# Designing a nanobody against a Lachnospira LytTr domain protein

The target is a LytTr DNA-binding domain-containing protein from Lachnospira.

Target sequence: MNNNYTCISNEVLDELILHKVVFFKVNGHYLEVKLAMSDLKIKIRASLKTYKDRLIEKNFINPNQSIMINLLYVKEIDKVNKKVVMHTGDMIDISRDKYKEVLTQYIKYIGKYEESVDFI

Starting nanobody, numbered sequentially along the chain: QVQLQESGGGLVQPGGSLRLSCAASGSVKSLRDMGWYRQVPGKERELVATILIDGSTNFADSARGRFTISRGNAKNTVYLQMNNLKPEDTAVYYCWSWRSGLTSTDTWGQGTQVTVSS

Co-folded model of the target and the binder:
């Protein structure tokens, strides 16, 4: 596996196709970007705080302080271990104070697709 | 339980096209993602294409630009259109689906053989 990161600017982040992004993870002064169908390692010199509102509008949530995950790619919630399991196999810790909120947001997200598909 | 049935496999010459179909039956209203994997004997199954609950599509690099994936109106059928087929596309193609909920369940079809050979 290639451990080198491709750095991109903050302005390119605004143009990034967010529905291909599984999560943004804080690593020092950088955000590491996990893509759905690529092992390409990308990092952006940015803080999560700068982009939080935009990401929330695109169905990203914070299971802990270090990461925003895309609800589109959540596979399941592991209740026993308090983890979000992503479609990529990544397991993301849910901080204790966020657990109930994460469950509620996930149930709400999947519910809008399961019940409304044939009625609209 | 969900049951998946593939169809559309067969023998085709290089450069040709095939359309795979997968019909889901049973408890289908909670299906979230559907897609296709393929397997060459002696190797692990590899993802080819998925279509997500919001209609977004994802493709493996080997399929990008040559394959398209679509979902039927009732969302319990998925199609893989495969164009410009190459000998390395020869594999058993498995339909896959994902049942949504707090606990999730993968379901796999029985597979359909695609053979690309002159």
């Amino acid at each position: 596996m290639n451990n080198n990161y491709t750095c991109i600017s903050n302005e390119v982040l605004d143009e990034l196709i967010l529905h291909k992004v599984v999560f943004f993870k804080v690593n020092g002064h950088y955000l590491e970007v996990k893509l759905a169908m690529s092992d390409l390692k990308i990092k952006i010199r940015a803080s999560l705080k700068t982009y939080k509102d935009r990401l929330i509008e695109k169905n990203f949530i914070n299971p802990n302080q270090s990461i925003m995950i895309n609800l589109l790619y959540v596979k399941e919630i592991d209740k026993v271990n308090k983890k979000v399991v992503m479609h990529t196999g990544d397991m993301i810790d849910i901080s204790r104070d966020k657990y109930k909120e994460v469950l509620t947001q996930y149930i709400k997200y999947i519910g809008k697709y399961e019940e409304s598909v044939d009625f609209i | 339980q969900v049951q998946l049935q593939e169809s559309g496999g067969g023998l085709v010459q290089p450069g040709g096209s095939l359309r795979l179909s997968c019909a889901a039956s049973g408890s289908v209203k909670s299906l979230r993602d559907m897609g296709w994997y393929r397997q060459v004997p002696g190797k692990e199954r590899e993802l080819v294409a998925t279509i997500l609950i919001d209609g977004s599509t994802n493709f493996a690099d080997s399929a990008r630009g040559r394959f398209t994936i679509s979902r039927g109106n009732a969302k319990n059928t998925v199609y893989l259109q495969m164009n410009n087929l190459k000998p390395e596309d020869t594999a058993v193609y498995y339909c896959w689906s994902w049942r949504s909920g707090l606990t999730s369940t993968d379901t796999w079809g029985q597979g359909t053989q695609v053979t690309v050979s002159s």

Every structure and binding effect here is a computed prediction, plausible but never measured.

## Round 1: N58L

What does leucine do in place of this CDR2 asparagine?

Result: Predicted affinity is lower, with no reliable pose. The binder's N58 hydrogen-bonds to target K20 and Y73 and rests against M37. Leucine's side chain cannot form those bonds, which may explain the drop. The starting sequence remains the working design.

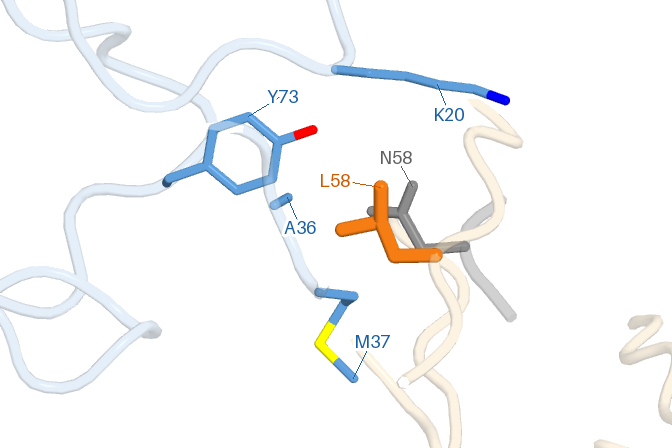
N58L near target K20, M37 and Y73, with the old side chain gray, the new one orange and target residues blue. The close-ups each come from a single predicted structure, whose polar contacts are dashed; a bond that most other predictions lack is treated as absent in the text.

## Round 2: D54N

How does a neutral amide compare with aspartate in CDR2?

Result: The swap is predicted to impair binding and is dropped. Binder D54 lies against target L72 and Y113, while the variant's placement is uncertain. Asparagine is nearly the same size, so charge may matter, though these contacts don't show why.

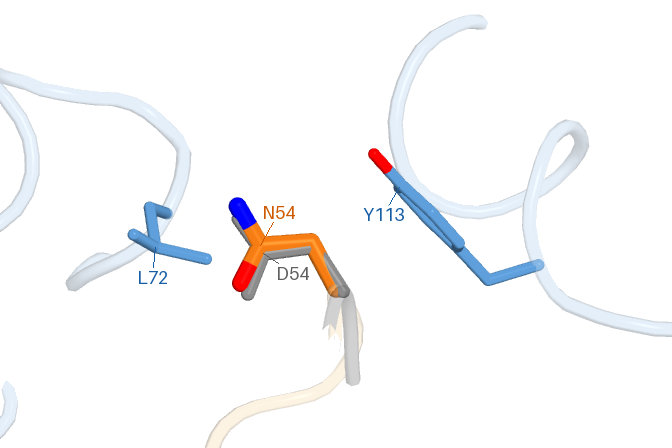
D54N beside target L72 and Y113.

## Round 3: N58D

And what about an acid at binder position 58?

Result: Predicted affinity falls, the pose is unreliable, and N58 stays. Aspartate could in principle pair with target K20, but it lacks the amide's hydrogen-bond donor and may sit poorly against the target's nonpolar M37.

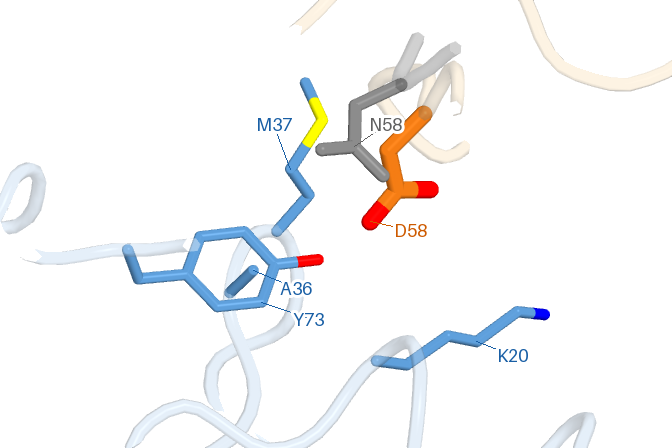
N58D near target K20, M37 and Y73.

## Round 4: R32H, L52Y, I53V, D106S

What happens when all three CDRs change together?

Result: Predicted affinity is lower, so the set is discarded. Binder R32 hydrogen-bonds to target Y106 and the backbone of L71, L72 and V74, a reach histidine probably cannot match. Binder L52 covers target L72 and Y73, I53 meets Y113, and D106 only grazes K75. With no trustworthy new pose, the cause stays open.

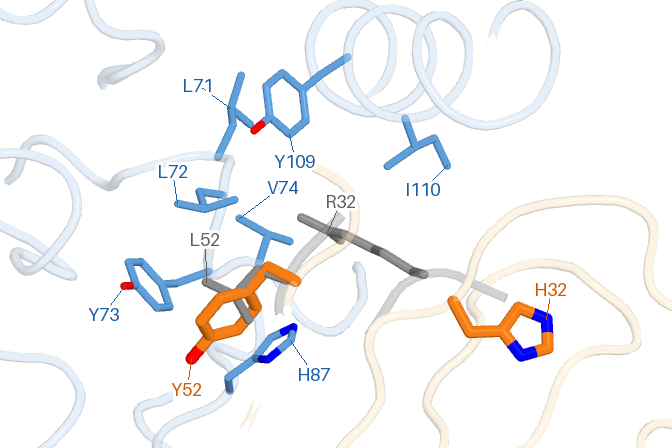
R32H and L52Y, overlaid on the earlier pose, near target L71, L72, Y73 and V74.

## Round 5: S30T, N58L, W96L, W98R

How does N58L fare alongside a CDR1 swap and two tryptophan replacements in CDR3?

Result: The combination is predicted to improve binding and becomes the working design. The pose shifts, and binder L58 now nestles against target A36 and H87. Binder R98 keeps tryptophan's contact with target K75 and adds a hydrogen bond to its backbone. Neither T30 nor L96 steadily touches the target.

Binder L52 also gains target H87, and I53 gains Y109 and I110, while R32 loses its bonds to the L72 and V74 backbone. No single swap can take the credit, but given round 1, leucine at 58 seems to depend on its context.

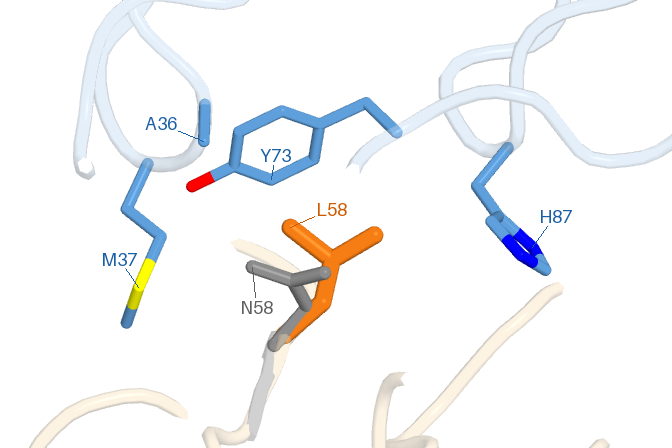
N58L near target A36, M37 and H87, with the old binder overlaid on the new pose.

## Round 6: R32S, I53V, D54Y, D106K

What comes of two shorter side chains, an aromatic ring and a charge reversal?

Result: Predicted affinity is much lower, no dependable pose emerges, and the swaps are dropped. Serine probably cannot replace binder R32's bonds to target Y106 and the K75 backbone. Valine offers less surface to the target's Y109, I110 and Y113, tyrosine may crowd L72, and lysine could repel K75. Any of these might contribute.

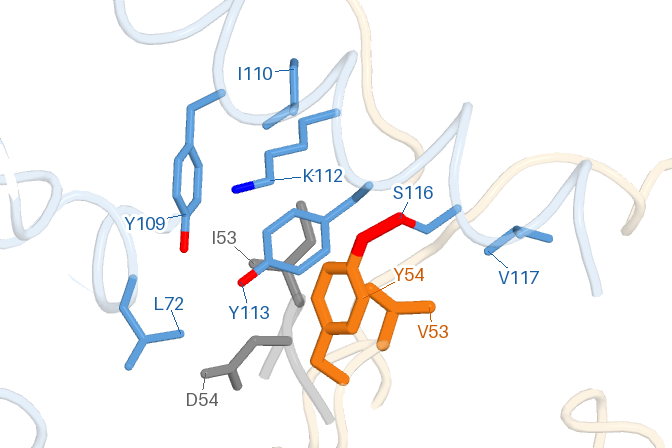
D54Y and I53V near target L72, Y109, I110 and Y113.

## Round 7: L52Y, D54M, S56L, R98E

How do bulkier CDR2 residues combine with an acid in CDR3?

Result: They are predicted to impair binding severely and are not kept. Binder L52 already fits against target L72, Y73 and H87, with D54 and S56 also near L72, so extra bulk may overcrowd this patch. R98E also removes the arginine bonded to target K75. The uncertain pose cannot separate these explanations.

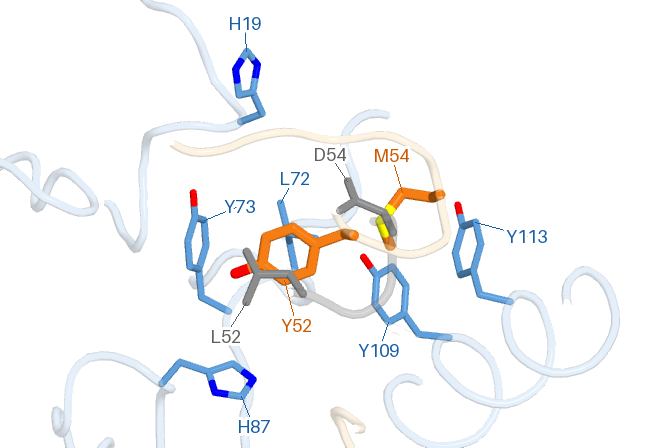
L52Y and D54M near target L72, Y73, H87 and Y113.

## Round 8: K29N, D54S, S56R, D106G

What follows from removing two acids and trading a lysine for an arginine elsewhere?

Result: Predicted affinity drops steeply, without a reliable pose, and the working design stands. Binder K29, S56 and D106 only skim the target. D54, against target L72 and Y113, is the most engaged residue lost, though the new arginine could also be awkward near target H19.

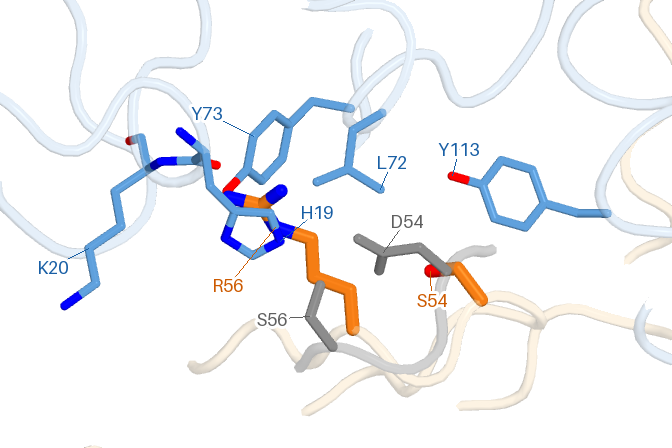
S56R and D54S, overlaid on the earlier pose, near target H19, L72 and Y113.

## Round 9: S100I

What does isoleucine do in place of this CDR3 serine?

Result: Predicted affinity is much higher, and the swap joins the working design. Binder S100 hydrogen-bonds to target E114, whereas isoleucine leans on the helix residue I110. Covering that nonpolar side chain is plausibly worth more than an exposed hydrogen bond.

The effects spread. Binder L31 picks up target Y113 and V117, and framework Y37 bonds to target K75. Binder R32 loses its bond to target Y106, and L102 loses its backbone bond to I77.

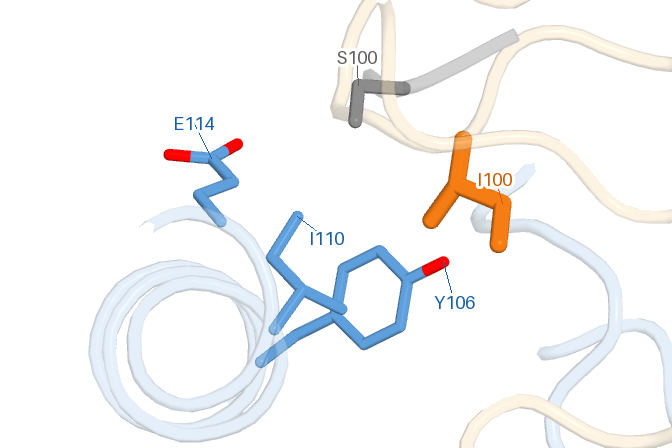
S100I near target Y106, I110 and E114.

## Round 10: I53E, D54E, G101S, L102K

How does the interface respond to more polar CDR2 and CDR3 loops?

Result: Binding is predicted to be far weaker, the pose is doubtful, and nothing carries forward. Binder I53 covers target Y109, I110 and Y113, and L102 covers Y106 and I107. Burying charges there is probably costly. D54, now hydrogen-bonded to target H19, and the lightly touching G101 also change, so blame cannot be assigned.

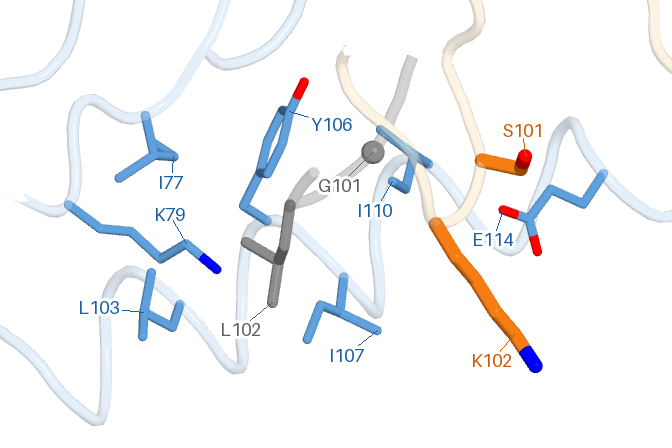
L102K and G101S, overlaid on the earlier pose, near target Y106, I107 and I110.

## Round 11: S104E

What does glutamate do at this CDR3 position?

Result: It is predicted to impair binding sharply, so serine stays. Binder S104 hydrogen-bonds to target E76, while glutamate forms a salt bridge with K79 instead. But the pose shifts, bringing binder D106 near the like-charged target E76 and costing the contacts L31 and Y37 gained in round 9. The salt bridge apparently cannot compensate.

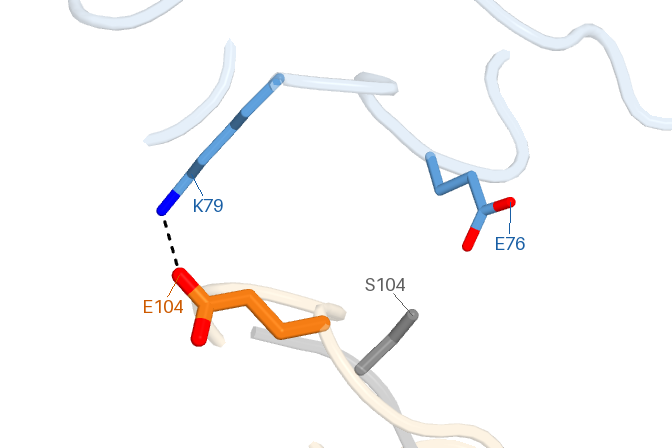
S104E near target E76 and K79.

## Round 12: K29M, D54Y, R98E, I100V

What happens with two new nonpolar side chains, a tyrosine and a glutamate?

Result: Predicted affinity is far lower, and the set is dropped with its pose unresolved. Binder K29 is peripheral, but D54 bonds to target H19, R98 lies along K75 and I100 meets I110. Disturbing these together obscures which matters most.

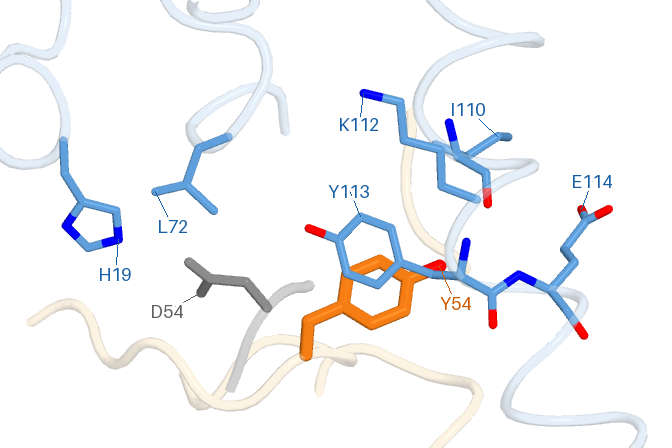
D54Y, overlaid on the earlier pose, near target H19, L72 and Y113.

## Round 13: D54E

What if binder position 54 keeps its charge but grows by one carbon?

Result: Predicted affinity falls a long way, with no credible pose, and aspartate stays. D54 bonds to target H19 while tucked against L72 and Y113. Glutamate may be too long for that arrangement, suggesting that charge alone is insufficient.

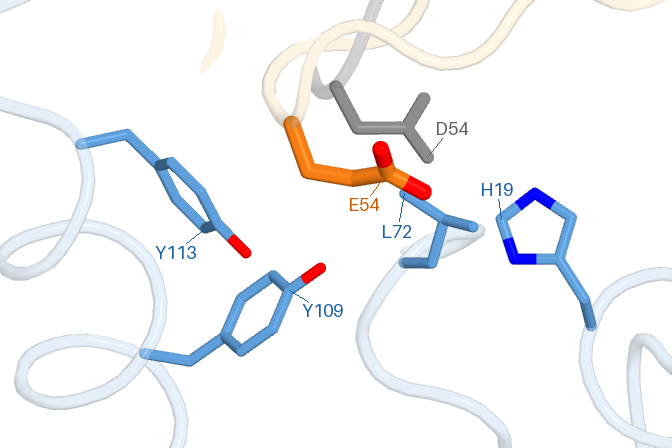
D54E near target H19, L72 and Y113.

## Round 14: T57P

What does a proline do within CDR2?

Result: Predicted affinity is higher, and P57 enters the working design. Threonine and proline both merely brush target M37, so contacts don't explain the gain. Proline restricts the backbone and may steady the loop in a suitable shape.

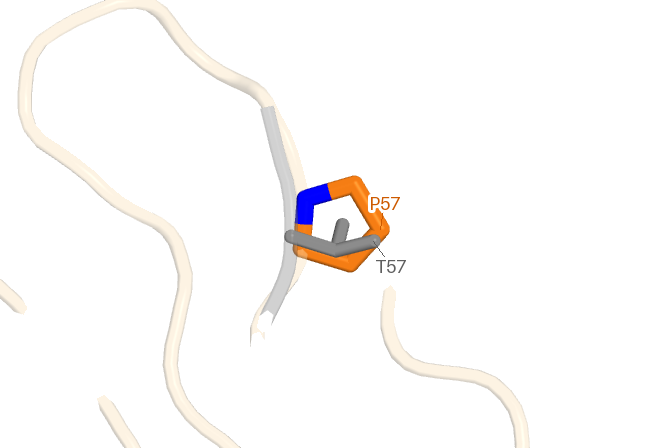
T57P, with no target residue close enough to draw.

## Round 15: T30S, L58N, R99K, I100S

What if three positions revert to their starting residues while R99 becomes lysine?

Result: This is predicted to impair binding greatly, and the working design is unchanged. In a shifted pose, binder S30 gains a hydrogen bond to target E114, but S100 meets E114 instead of I110, and N58 gives up H87. Position 99 stays out of steady contact. Losing nonpolar packing is a likely cause, consistent with round 9.

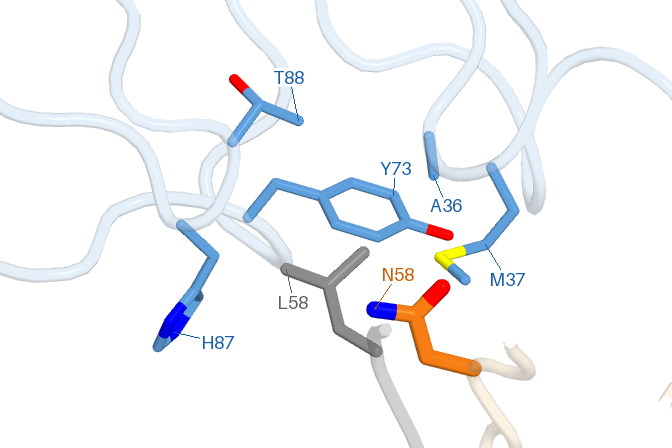
L58N near target A36, M37 and H87.

## Round 16: D54S

How does a small hydroxyl compare with the CDR2 aspartate?

Result: Predicted affinity is lower, so D54 remains. Serine loses the bond to target H19 and scarcely reaches L72 and Y113. Together with the asparagine and glutamate results, this suggests the site needs both aspartate's length and its charge.

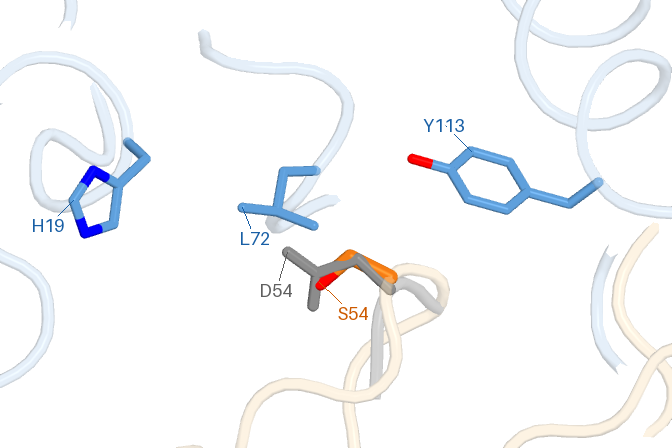
D54S near target H19, L72 and Y113.

## Round 17: T105S

What does removing a methyl group from this CDR3 threonine do?

Result: Predicted affinity is about the same, and T105 is retained. Neither residue makes lasting contact with the target, which fits the neutral outcome.

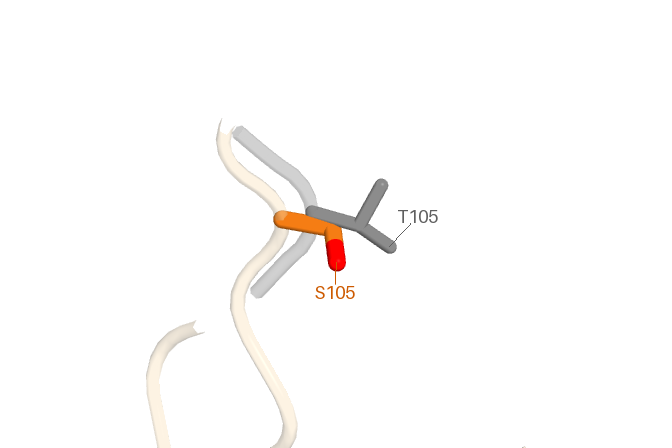
T105S, with no target residue close enough to draw.

## Round 18: L102V

How does valine compare with leucine in CDR3?

Result: Predicted binding is essentially unchanged, and leucine stays. Binder L102 touches target L103, Y106 and I107 and makes a backbone hydrogen bond to K79. Valine packs against only K79 and I107, which apparently suffices.

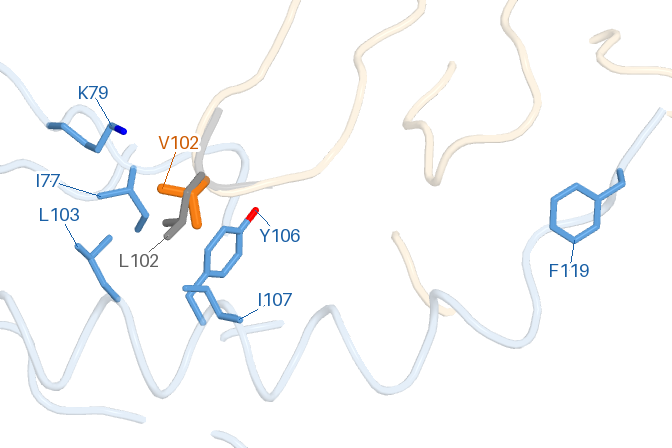
L102V near target K79, L103, Y106 and I107.

## The final design

The best design comes from round 14 and carries S30T, T57P, N58L, W96L, W98R and S100I. Its interface is confidently modelled, and its predicted affinity is far above the start's.

Final sequence: QVQLQESGGGLVQPGGSLRLSCAASGSVKTLRDMGWYRQVPGKERELVATILIDGSPLFADSARGRFTISRGNAKNTVYLQMNNLKPEDTAVYYCLSRRIGLTSTDTWGQGTQVTVSS

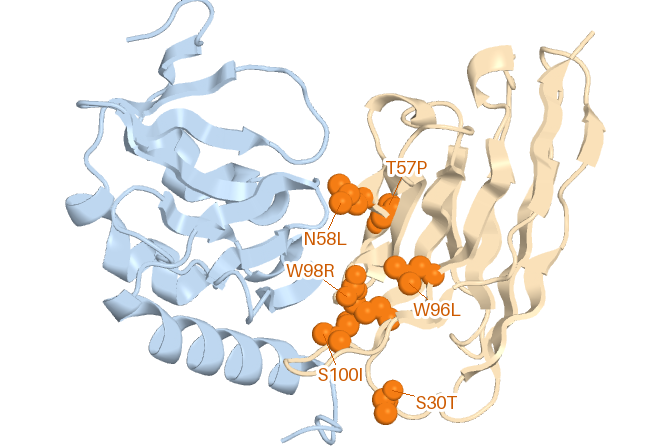
The final complex, with the target pale blue, the binder pale orange and changed side chains as orange spheres.

## What this target wants

The predictions favor nonpolar coverage of the target helix running from L103 to Y113, supplied by binder L31, I53, I100 and L102. Isoleucine at 100 gives the clearest single gain, while 102 also accepts valine.

In CDR2, they favor aspartate at 54, against target H19, L72 and Y113, and proline at 57. Binder L52 and L58 meet around target H87, although leucine at 58 appears only in improved designs that carry other swaps. Binder Y37 and R98 engage target K75, despite the arginine's like charge.

The predictions argue against replacing D54 or putting glutamate at 104, even for a salt bridge. Less certainly, because those swaps came in groups, they disfavor extra bulk at 52 and charges at 53 or 102.